User: A tyrosine sits alongside methionines and a phenylalanine on a largely helical face of my target, a bacterial colicin D immunity protein domain-containing protein. What does a nanobody need to fit there?

Target: MTDLQGFHNKVMNFMVKLRNENVFDDSLYDEIFGTLEIFVEEWKTQDSIPKETFIICLYLTDFLAGGSRFLSDEDNEKLENACNAVHELFTTLED

Starting nanobody: AVQLQASGGGFVQPGGSLRLSCAASGFTDGILEMGWFRQAPGKEREFVSYIDLSGKGTYYEDSVKGRFTISRDNSKNTVYLQMNSLRAEDTATYYCAALVDLTGSSGGLVDFYWGQGTQVTVSS

The predicted pose of the binder on its target:
Amino acid sequence: MTDLQGFHNKVMNFMVKLRNENVFDDSLYDEIFGTLEIFVEEWKTQDSIPKETFIICLYLTDFLAGGSRFLSDEDNEKLENACNAVHELFTTLED
Amino acid sequence: AVQLQASGGGFVQPGGSLRLSCAASGFTDGILEMGWFRQAPGKEREFVSYIDLSGKGTYYEDSVKGRFTISRDNSKNTVYLQMNSLRAEDTATYYCAALVDLTGSSGGLVDFYWGQGTQVTVSS
């Protein structure tokens, strides 16, 4: 339960920093992605995905897909790569 | 567009309490989560608390957990933050925020909206 609370809090802080400061926080993103990898491995062994976790992930992917015209090309490439990496991670549930 | 109006800030002594409220108007059908961020001078804006659409899923930054309580009244599109046991470190501008689904309005994205902040000052 602390993992979900901590995960949600990290996602919110990542989003705010990107929108308020126009900064892609690489360290925070790496923490978020690592947690997603753990969640996906757990889901592969289950018949279900926890609703709260799924909803946060949905918001994250929709946010990453939006990009920003206020970011450098390099930082928008990071957003595109993050969106693709998260999407690709979720498709491994089909394996 | 969604408009957010926060109120309830003020001056309070350490250990005191305040209740913030924030009403949403405009395009409210797309509102998902609502909550609060804060920003102290010279600091980054940081997450304080968020509440999901059902009103049952609540999230708190570690330093406010147990002292702050978030709630929402969906019939009024309003979120509340009860702040107890206030500390000097809670001094900040508090911004009401809403996570909004834009799919039905302008492009299929989820994004944050926030309004003007309300000042909370905790000092002896």

Advisor: Every structure and every effect on binding here comes from computation, not measurement. Numbering runs sequentially along each chain, without an antibody scheme, and both chains have a Tyr59. Each mutant is built on and compared with the incumbent, the best design so far.

User: What does asparagine in place of the binder's Asp111 do?

Advisor: Asp111, in CDR3, forms a salt bridge with target Arg19. The change is predicted to weaken binding. No reliable complex emerges, but losing the charge that complements the arginine is a plausible cause.

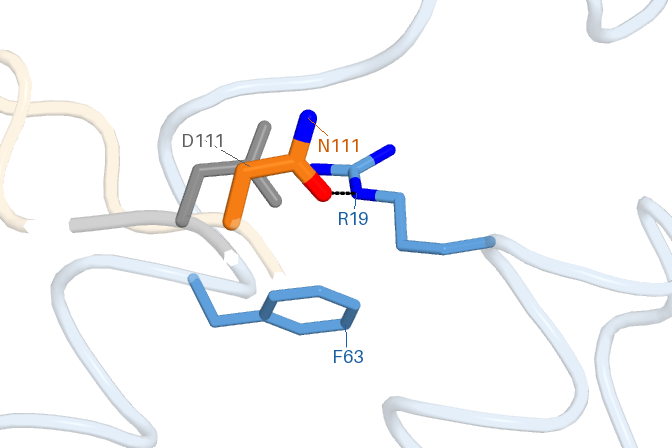
Asparagine (orange) in place of Asp111 (gray), with target Arg19 and Phe63 in blue. Dashes in these pictures mark polar contacts in a single prediction; only those that persist from model to model count as bonds in the text.

User: And methionine in place of Leu32, with serine in place of Val110?

Advisor: Leu32, in CDR1, rests against target Tyr59, and Val110, in CDR3, against target Asp62. The pair brings a large predicted loss. Its binding geometry is uncertain, and neither change can be blamed alone.

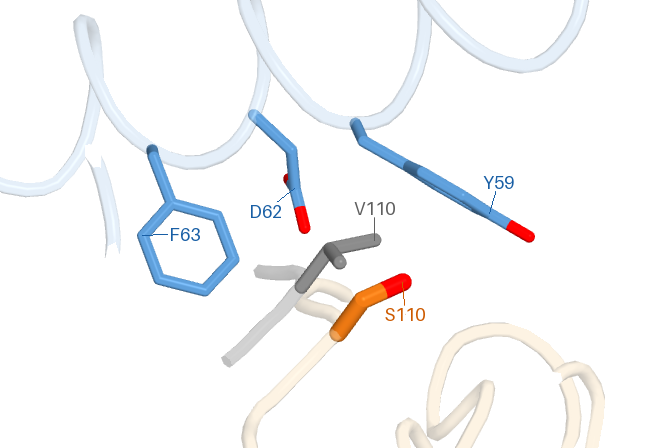
Serine in place of Val110, with target Tyr59, Asp62 and Phe63.

User: How about phenylalanine in place of Leu99?

Advisor: This CDR3 leucine also lies against target Tyr59. The mutant underperforms in silico. With no dependable structure, I can only suggest that a rigid ring fits this space less well than leucine.

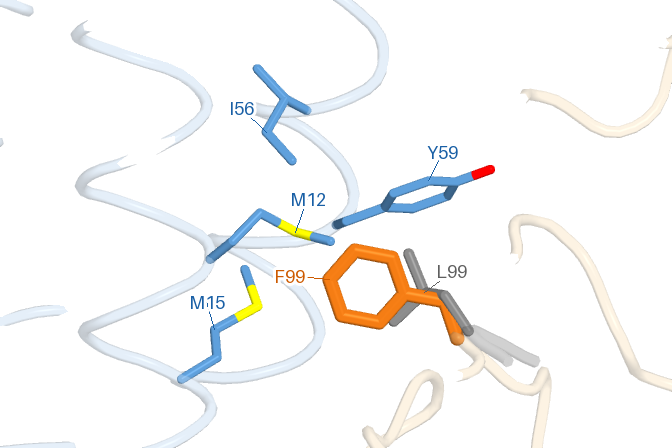
Phenylalanine in place of Leu99, with target Met12, Met15, Ile56 and Tyr59.

User: What about asparagine in place of Val110?

Advisor: Replacing the valine that meets target Asp62 is predicted to be strongly deleterious. The new contacts are unresolved, but the position may prefer a nonpolar side chain despite its acidic neighbor.

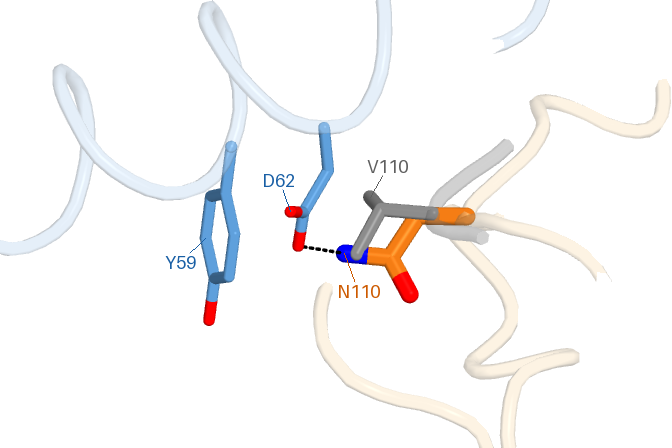
Asparagine in place of Val110, with target Tyr59 and Asp62.

User: Serine in place of the binder's Tyr59?

Advisor: That CDR2 tyrosine lies across target Gln5, His8 and Ile56. Serine is predicted to weaken binding greatly. The nanobody finds no convincing placement, perhaps because serine is too small to cover the same surface.

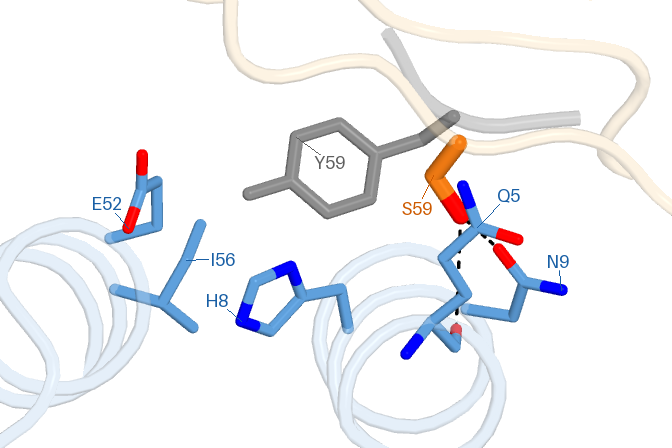
Serine in place of binder Tyr59, with target Gln5, His8 and Ile56.

User: Take lysine in place of Leu99 and tyrosine in place of Val110.

Advisor: The original residues touch target Tyr59 and Asp62, respectively. The predicted loss is large, and no trustworthy arrangement results. A partly buried charge or a crowded ring could be responsible.

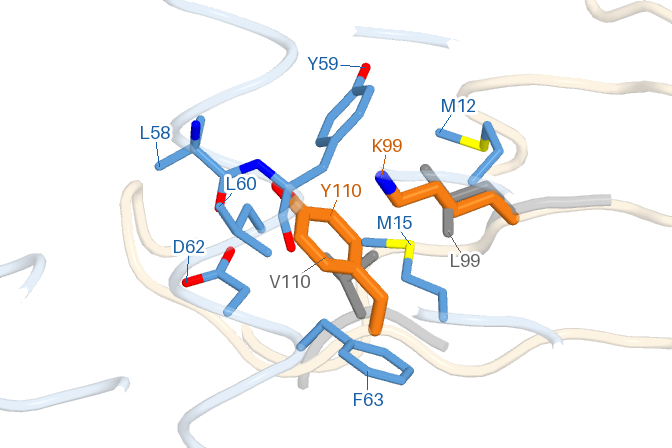
Lysine in place of Leu99 and tyrosine in place of Val110, overlaid on the earlier design's pose, with target Met12, Tyr59, Asp62 and Phe63.

User: What happens with phenylalanine in place of binder Tyr59 and histidine in place of Phe112?

Advisor: The tyrosine covers target Gln5, His8 and Ile56, while Phe112, in CDR3, sits on target Met12 and Met15. Together the changes are predicted to be highly damaging. Without a credible complex, the missing hydroxyl and the more polar ring beside the methionines both remain suspects.

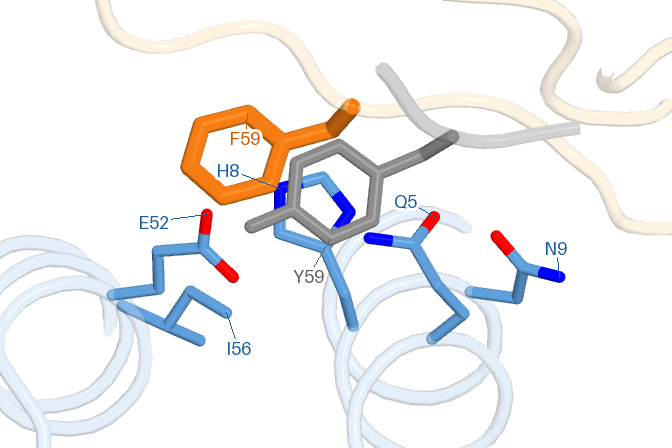
Phenylalanine in place of binder Tyr59, with target Gln5, His8 and Ile56.

User: And leucine in place of Val110?

Advisor: The valine contacts target Asp62. Leucine is predicted to strengthen binding, and this mutant replaces the starting design as the incumbent. Leu110 nestles against target Tyr59, Asp62 and Phe63, while its backbone hydrogen-bonds to Arg19 and Asp62. Binder Leu99 and Phe112 now also reach target Phe63, and binder Glu33 gains a hydrogen bond to target Tyr59, although binder Arg45 and Tyr50 lose touch with target Val16 and His8, respectively. The longer nonpolar side chain probably reaches aromatic rings that valine cannot, and suits them better than the similarly sized but polar asparagine.

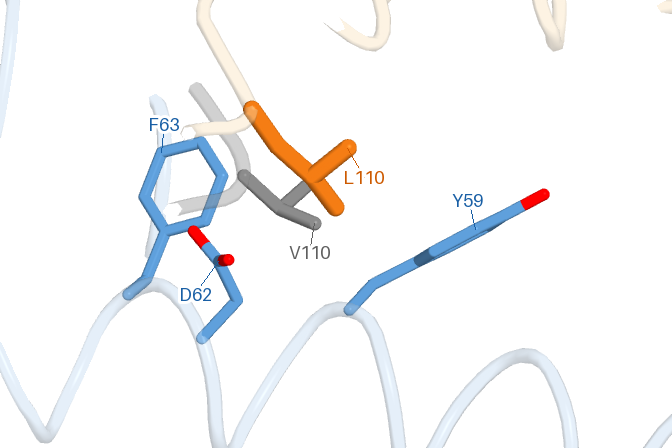
Leucine in place of Val110, with target Tyr59, Asp62 and Phe63.

User: What does leucine in place of Phe112 do?

Advisor: In the incumbent, Phe112 sits among target Met12, Met15, Val16 and Phe63. The mutant underperforms badly in silico and has no well-defined binding mode. Being hydrophobic is apparently not enough, and this patch may need the broad ring.

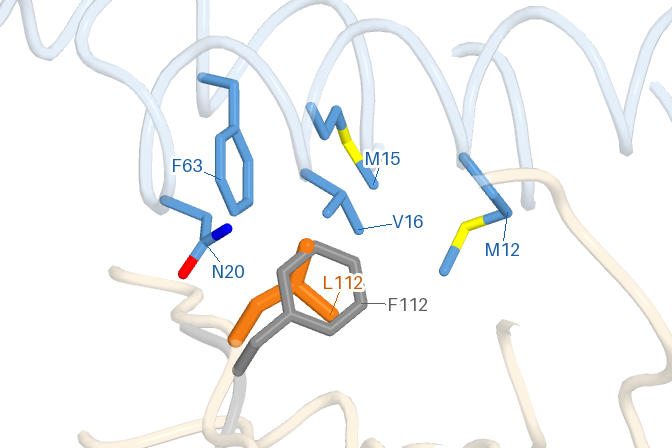
Leucine in place of Phe112, with target Met12, Met15, Val16 and Phe63.

User: Arginine in place of binder Tyr59, plus phenylalanine in place of Leu99?

Advisor: The tyrosine now touches target Gln5 and His8, and the leucine target Tyr59 and Phe63. A large predicted loss follows, with no reliable contacts to explain it. Phenylalanine was already unfavorable alone in the starting design, so arginine's share is unclear.

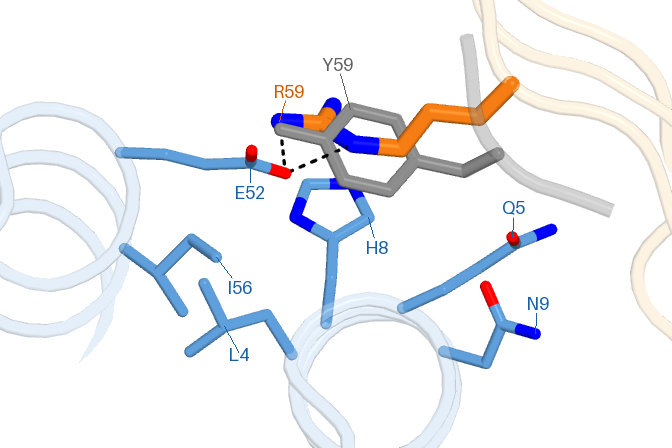
Arginine in place of binder Tyr59, with target Gln5, His8 and Glu52.

User: How about valine in place of Tyr50 and leucine in place of Gly55?

Advisor: Both are in CDR2, where Tyr50 leans on target Met12 and Gly55 has no lasting contact. The mutant outperforms the incumbent in silico, so both changes carry forward. Val50 only grazes target His8, while Leu55 settles against target Glu52. Binder Tyr59 regains target Ile56, but Glu33 loses its hydrogen bond to target Tyr59, and framework Phe37 leaves target Met12. Leucine may help by extending the interface, though neither change is tested alone.

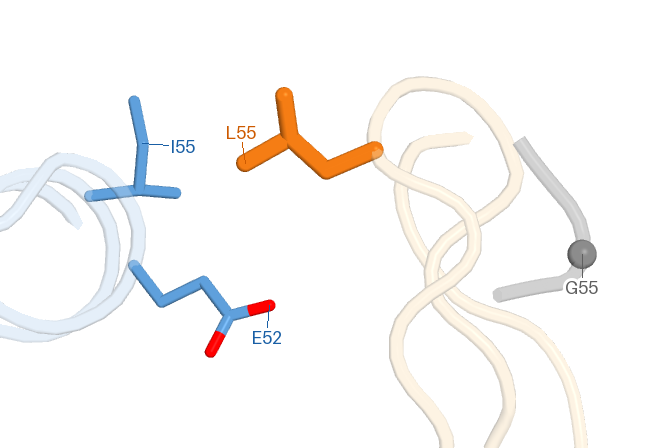
Leucine in place of Gly55, the old binder overlaid on the new pose, with target Glu52 and Ile55.

User: Isoleucine in place of Asp111, with tyrosine in place of Phe112?

Advisor: Here Asp111 just brushes target Arg19 and Phe63, and Phe112 contacts target Met12, Met15, Val16 and Phe63. The combination is predicted to weaken binding sharply. The geometry is unsettled, but removing a charge near arginine or pushing a hydroxyl into a nonpolar patch could each be costly.

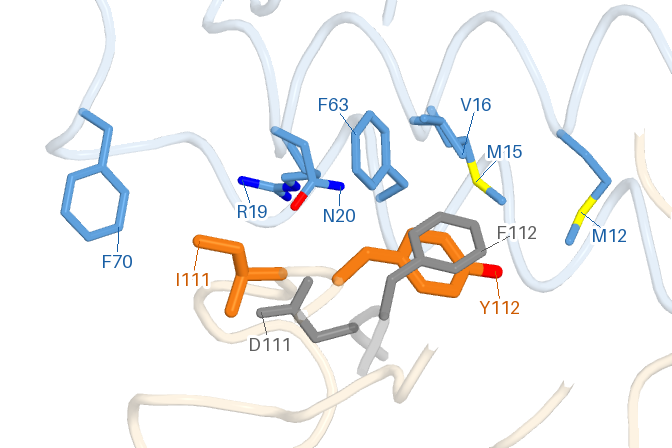
Isoleucine in place of Asp111 and tyrosine in place of Phe112, with target Met12, Met15, Arg19 and Phe63.

User: What about glycine in place of Glu33 and methionine in place of Leu99?

Advisor: Glu33, in CDR1, hydrogen-bonds to target His8 and lies against target Tyr59, while Leu99 meets target Tyr59 and Phe63. This pair is predicted to be very deleterious. Gly33 makes no consistent contact, and Met99 keeps only Tyr59. Thinner coverage at either position may explain the result.

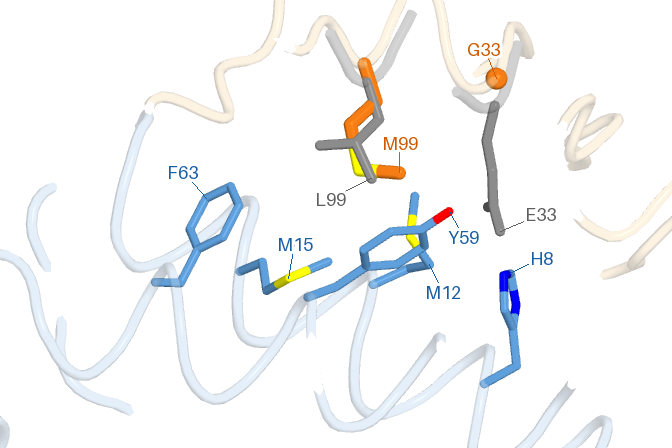
Glycine in place of Glu33 and methionine in place of Leu99, with target His8, Tyr59 and Phe63.

User: And leucine in place of binder Tyr59?

Advisor: The ring spans target Gln5, His8 and Ile56. Leucine gives a large predicted loss and no dependable complex. Taken with serine, this suggests that neither a hydroxyl nor aliphatic bulk substitutes for tyrosine's flat surface.

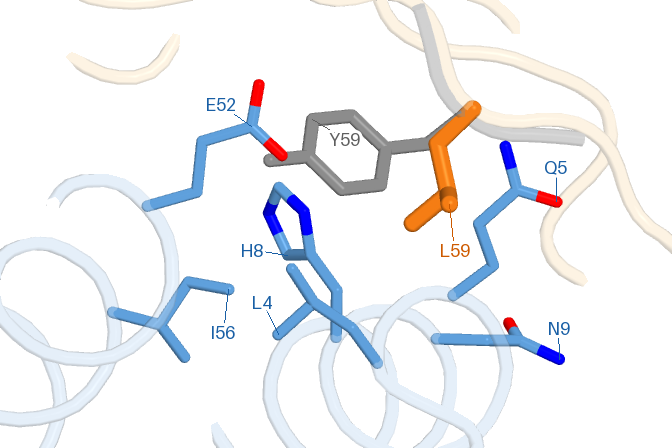
Leucine in place of binder Tyr59, with target Gln5, His8 and Ile56.

User: Take tyrosine in place of Gly108 and arginine in place of Leu109.

Advisor: In CDR3, Gly108 skims target Asp62, and the backbone of Leu109 hydrogen-bonds to it. The pair is predicted to be beneficial, making this mutant the incumbent. Tyr108 lies against target Arg19, while Arg109 keeps only a glancing contact with Asp62, and binder Tyr59 loses target Ile56. Aromatic rings often pair well with arginine, which may account for the gain, but the two contributions cannot be separated.

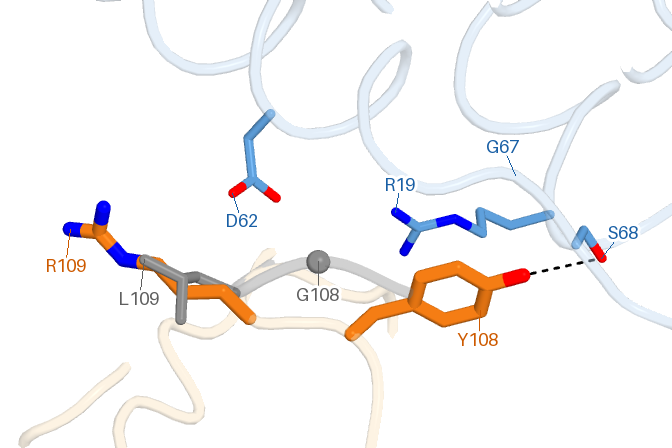
Tyrosine in place of Gly108 and arginine in place of Leu109, with target Arg19, Asp62, Gly67 and Ser68.

User: What does valine in place of Glu33 do?

Advisor: The glutamate hydrogen-bonds to target His8 and touches target Tyr59. Valine is predicted to weaken binding. It retains the tyrosine contact but cannot make the hydrogen bond. Binder Phe47 also loses target His8, and Phe112 loses target Met12. These losses seem to outweigh a new hydrogen bond from binder Asp52 to target Tyr59 and a contact between binder Leu55 and target Ile55.

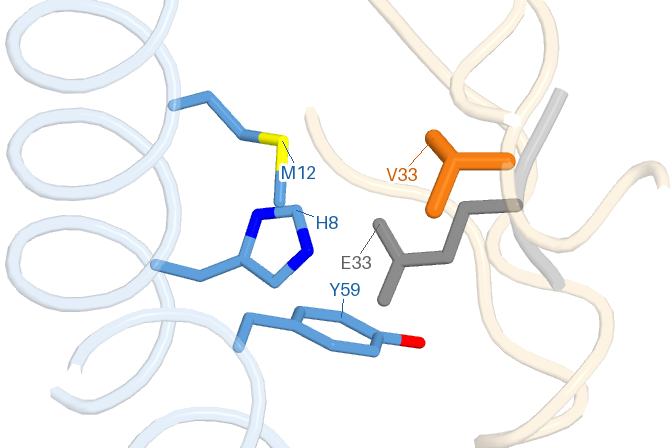
Valine in place of Glu33, with target His8, Met12 and Tyr59.

User: Alanine in place of Leu32, with tryptophan in place of Leu99?

Advisor: Both leucines press against target Tyr59. The mutant underperforms by a wide margin in silico. Its placement is unreliable, so a gap left by alanine or crowding by tryptophan is only conjecture.

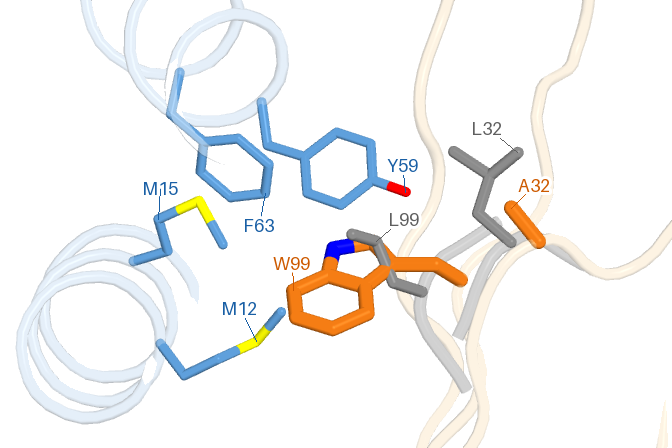
Alanine in place of Leu32 and tryptophan in place of Leu99, overlaid on the earlier design's pose, with target Met12, Met15, Tyr59 and Phe63.

User: How about isoleucine in place of Leu99 and proline in place of Arg109?

Advisor: Leu99 contacts target Tyr59 and Phe63, and Arg109 grazes target Asp62. The changes are predicted to be severely damaging. Ile99 trades both rings for target Met12, which binder Phe112 loses. Pro109 rests on Asp62, binder Tyr59 recovers target Ile56, and Tyr108 touches target Gly67 and hydrogen-bonds to its backbone. Those additions apparently cannot offset disturbed central packing or a loop constrained by proline.

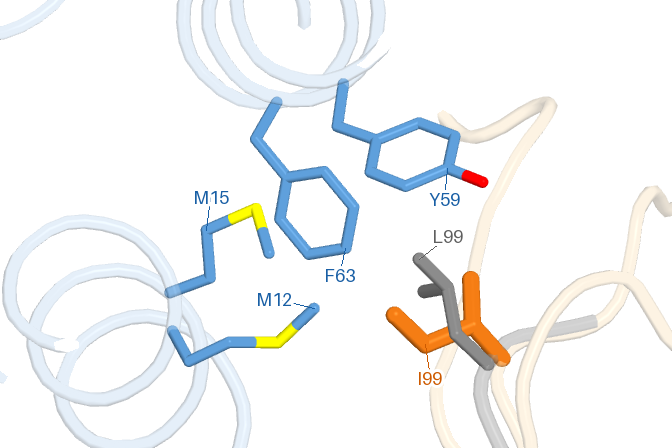
Isoleucine in place of Leu99, with target Met12, Met15, Tyr59 and Phe63.

User: Which design comes out best overall?

Advisor: The one that carries Val50, Leu55, Tyr108, Arg109 and Leu110. It far outperforms the start in silico, and its interface is predicted with moderate confidence.

Its sequence is: AVQLQASGGGFVQPGGSLRLSCAASGFTDGILEMGWFRQAPGKEREFVSVIDLSLKGTYYEDSVKGRFTISRDNSKNTVYLQMNSLRAEDTATYYCAALVDLTGSSGYRLDFYWGQGTQVTVSS

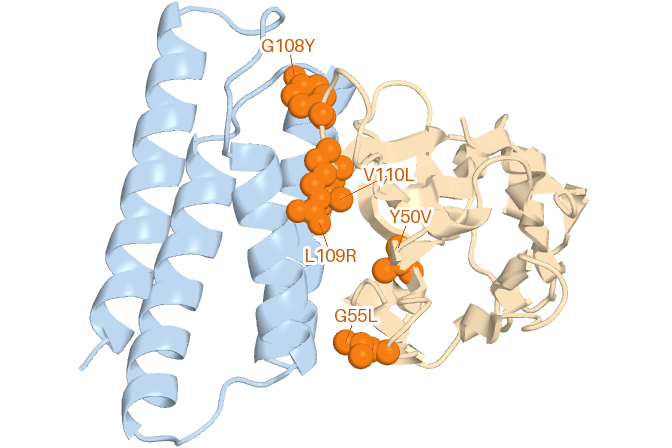
The whole final complex, with the target pale blue, the binder pale orange and side chains that differ from the start as orange spheres.

User: So what does this target want from a binder?

Advisor: The predictions favor closely fitted nonpolar side chains over target Met12, Met15, Val16, Tyr59 and Phe63, namely leucine at binder positions 99 and 110 and phenylalanine at 112. Around that center, they favor binder Tyr59 across target Gln5 and His8, Glu33 hydrogen-bonded to target His8, and Asp111 paired with target Arg19. Binder Val50 with Leu55, and Tyr108 with Arg109, are supported only as pairs.

The modelled interface also draws on untested framework residues: Phe37 and Trp114 on target Val16, Phe47 on target His8, Asn9 and Met12, and Glu44 in a salt bridge with target Lys17.

On the binder, the predictions argue against a small polar residue at 110, extra aromatic bulk at 99, removing the ring at 59 or 112, and giving up the acidic side chain at 33 or 111.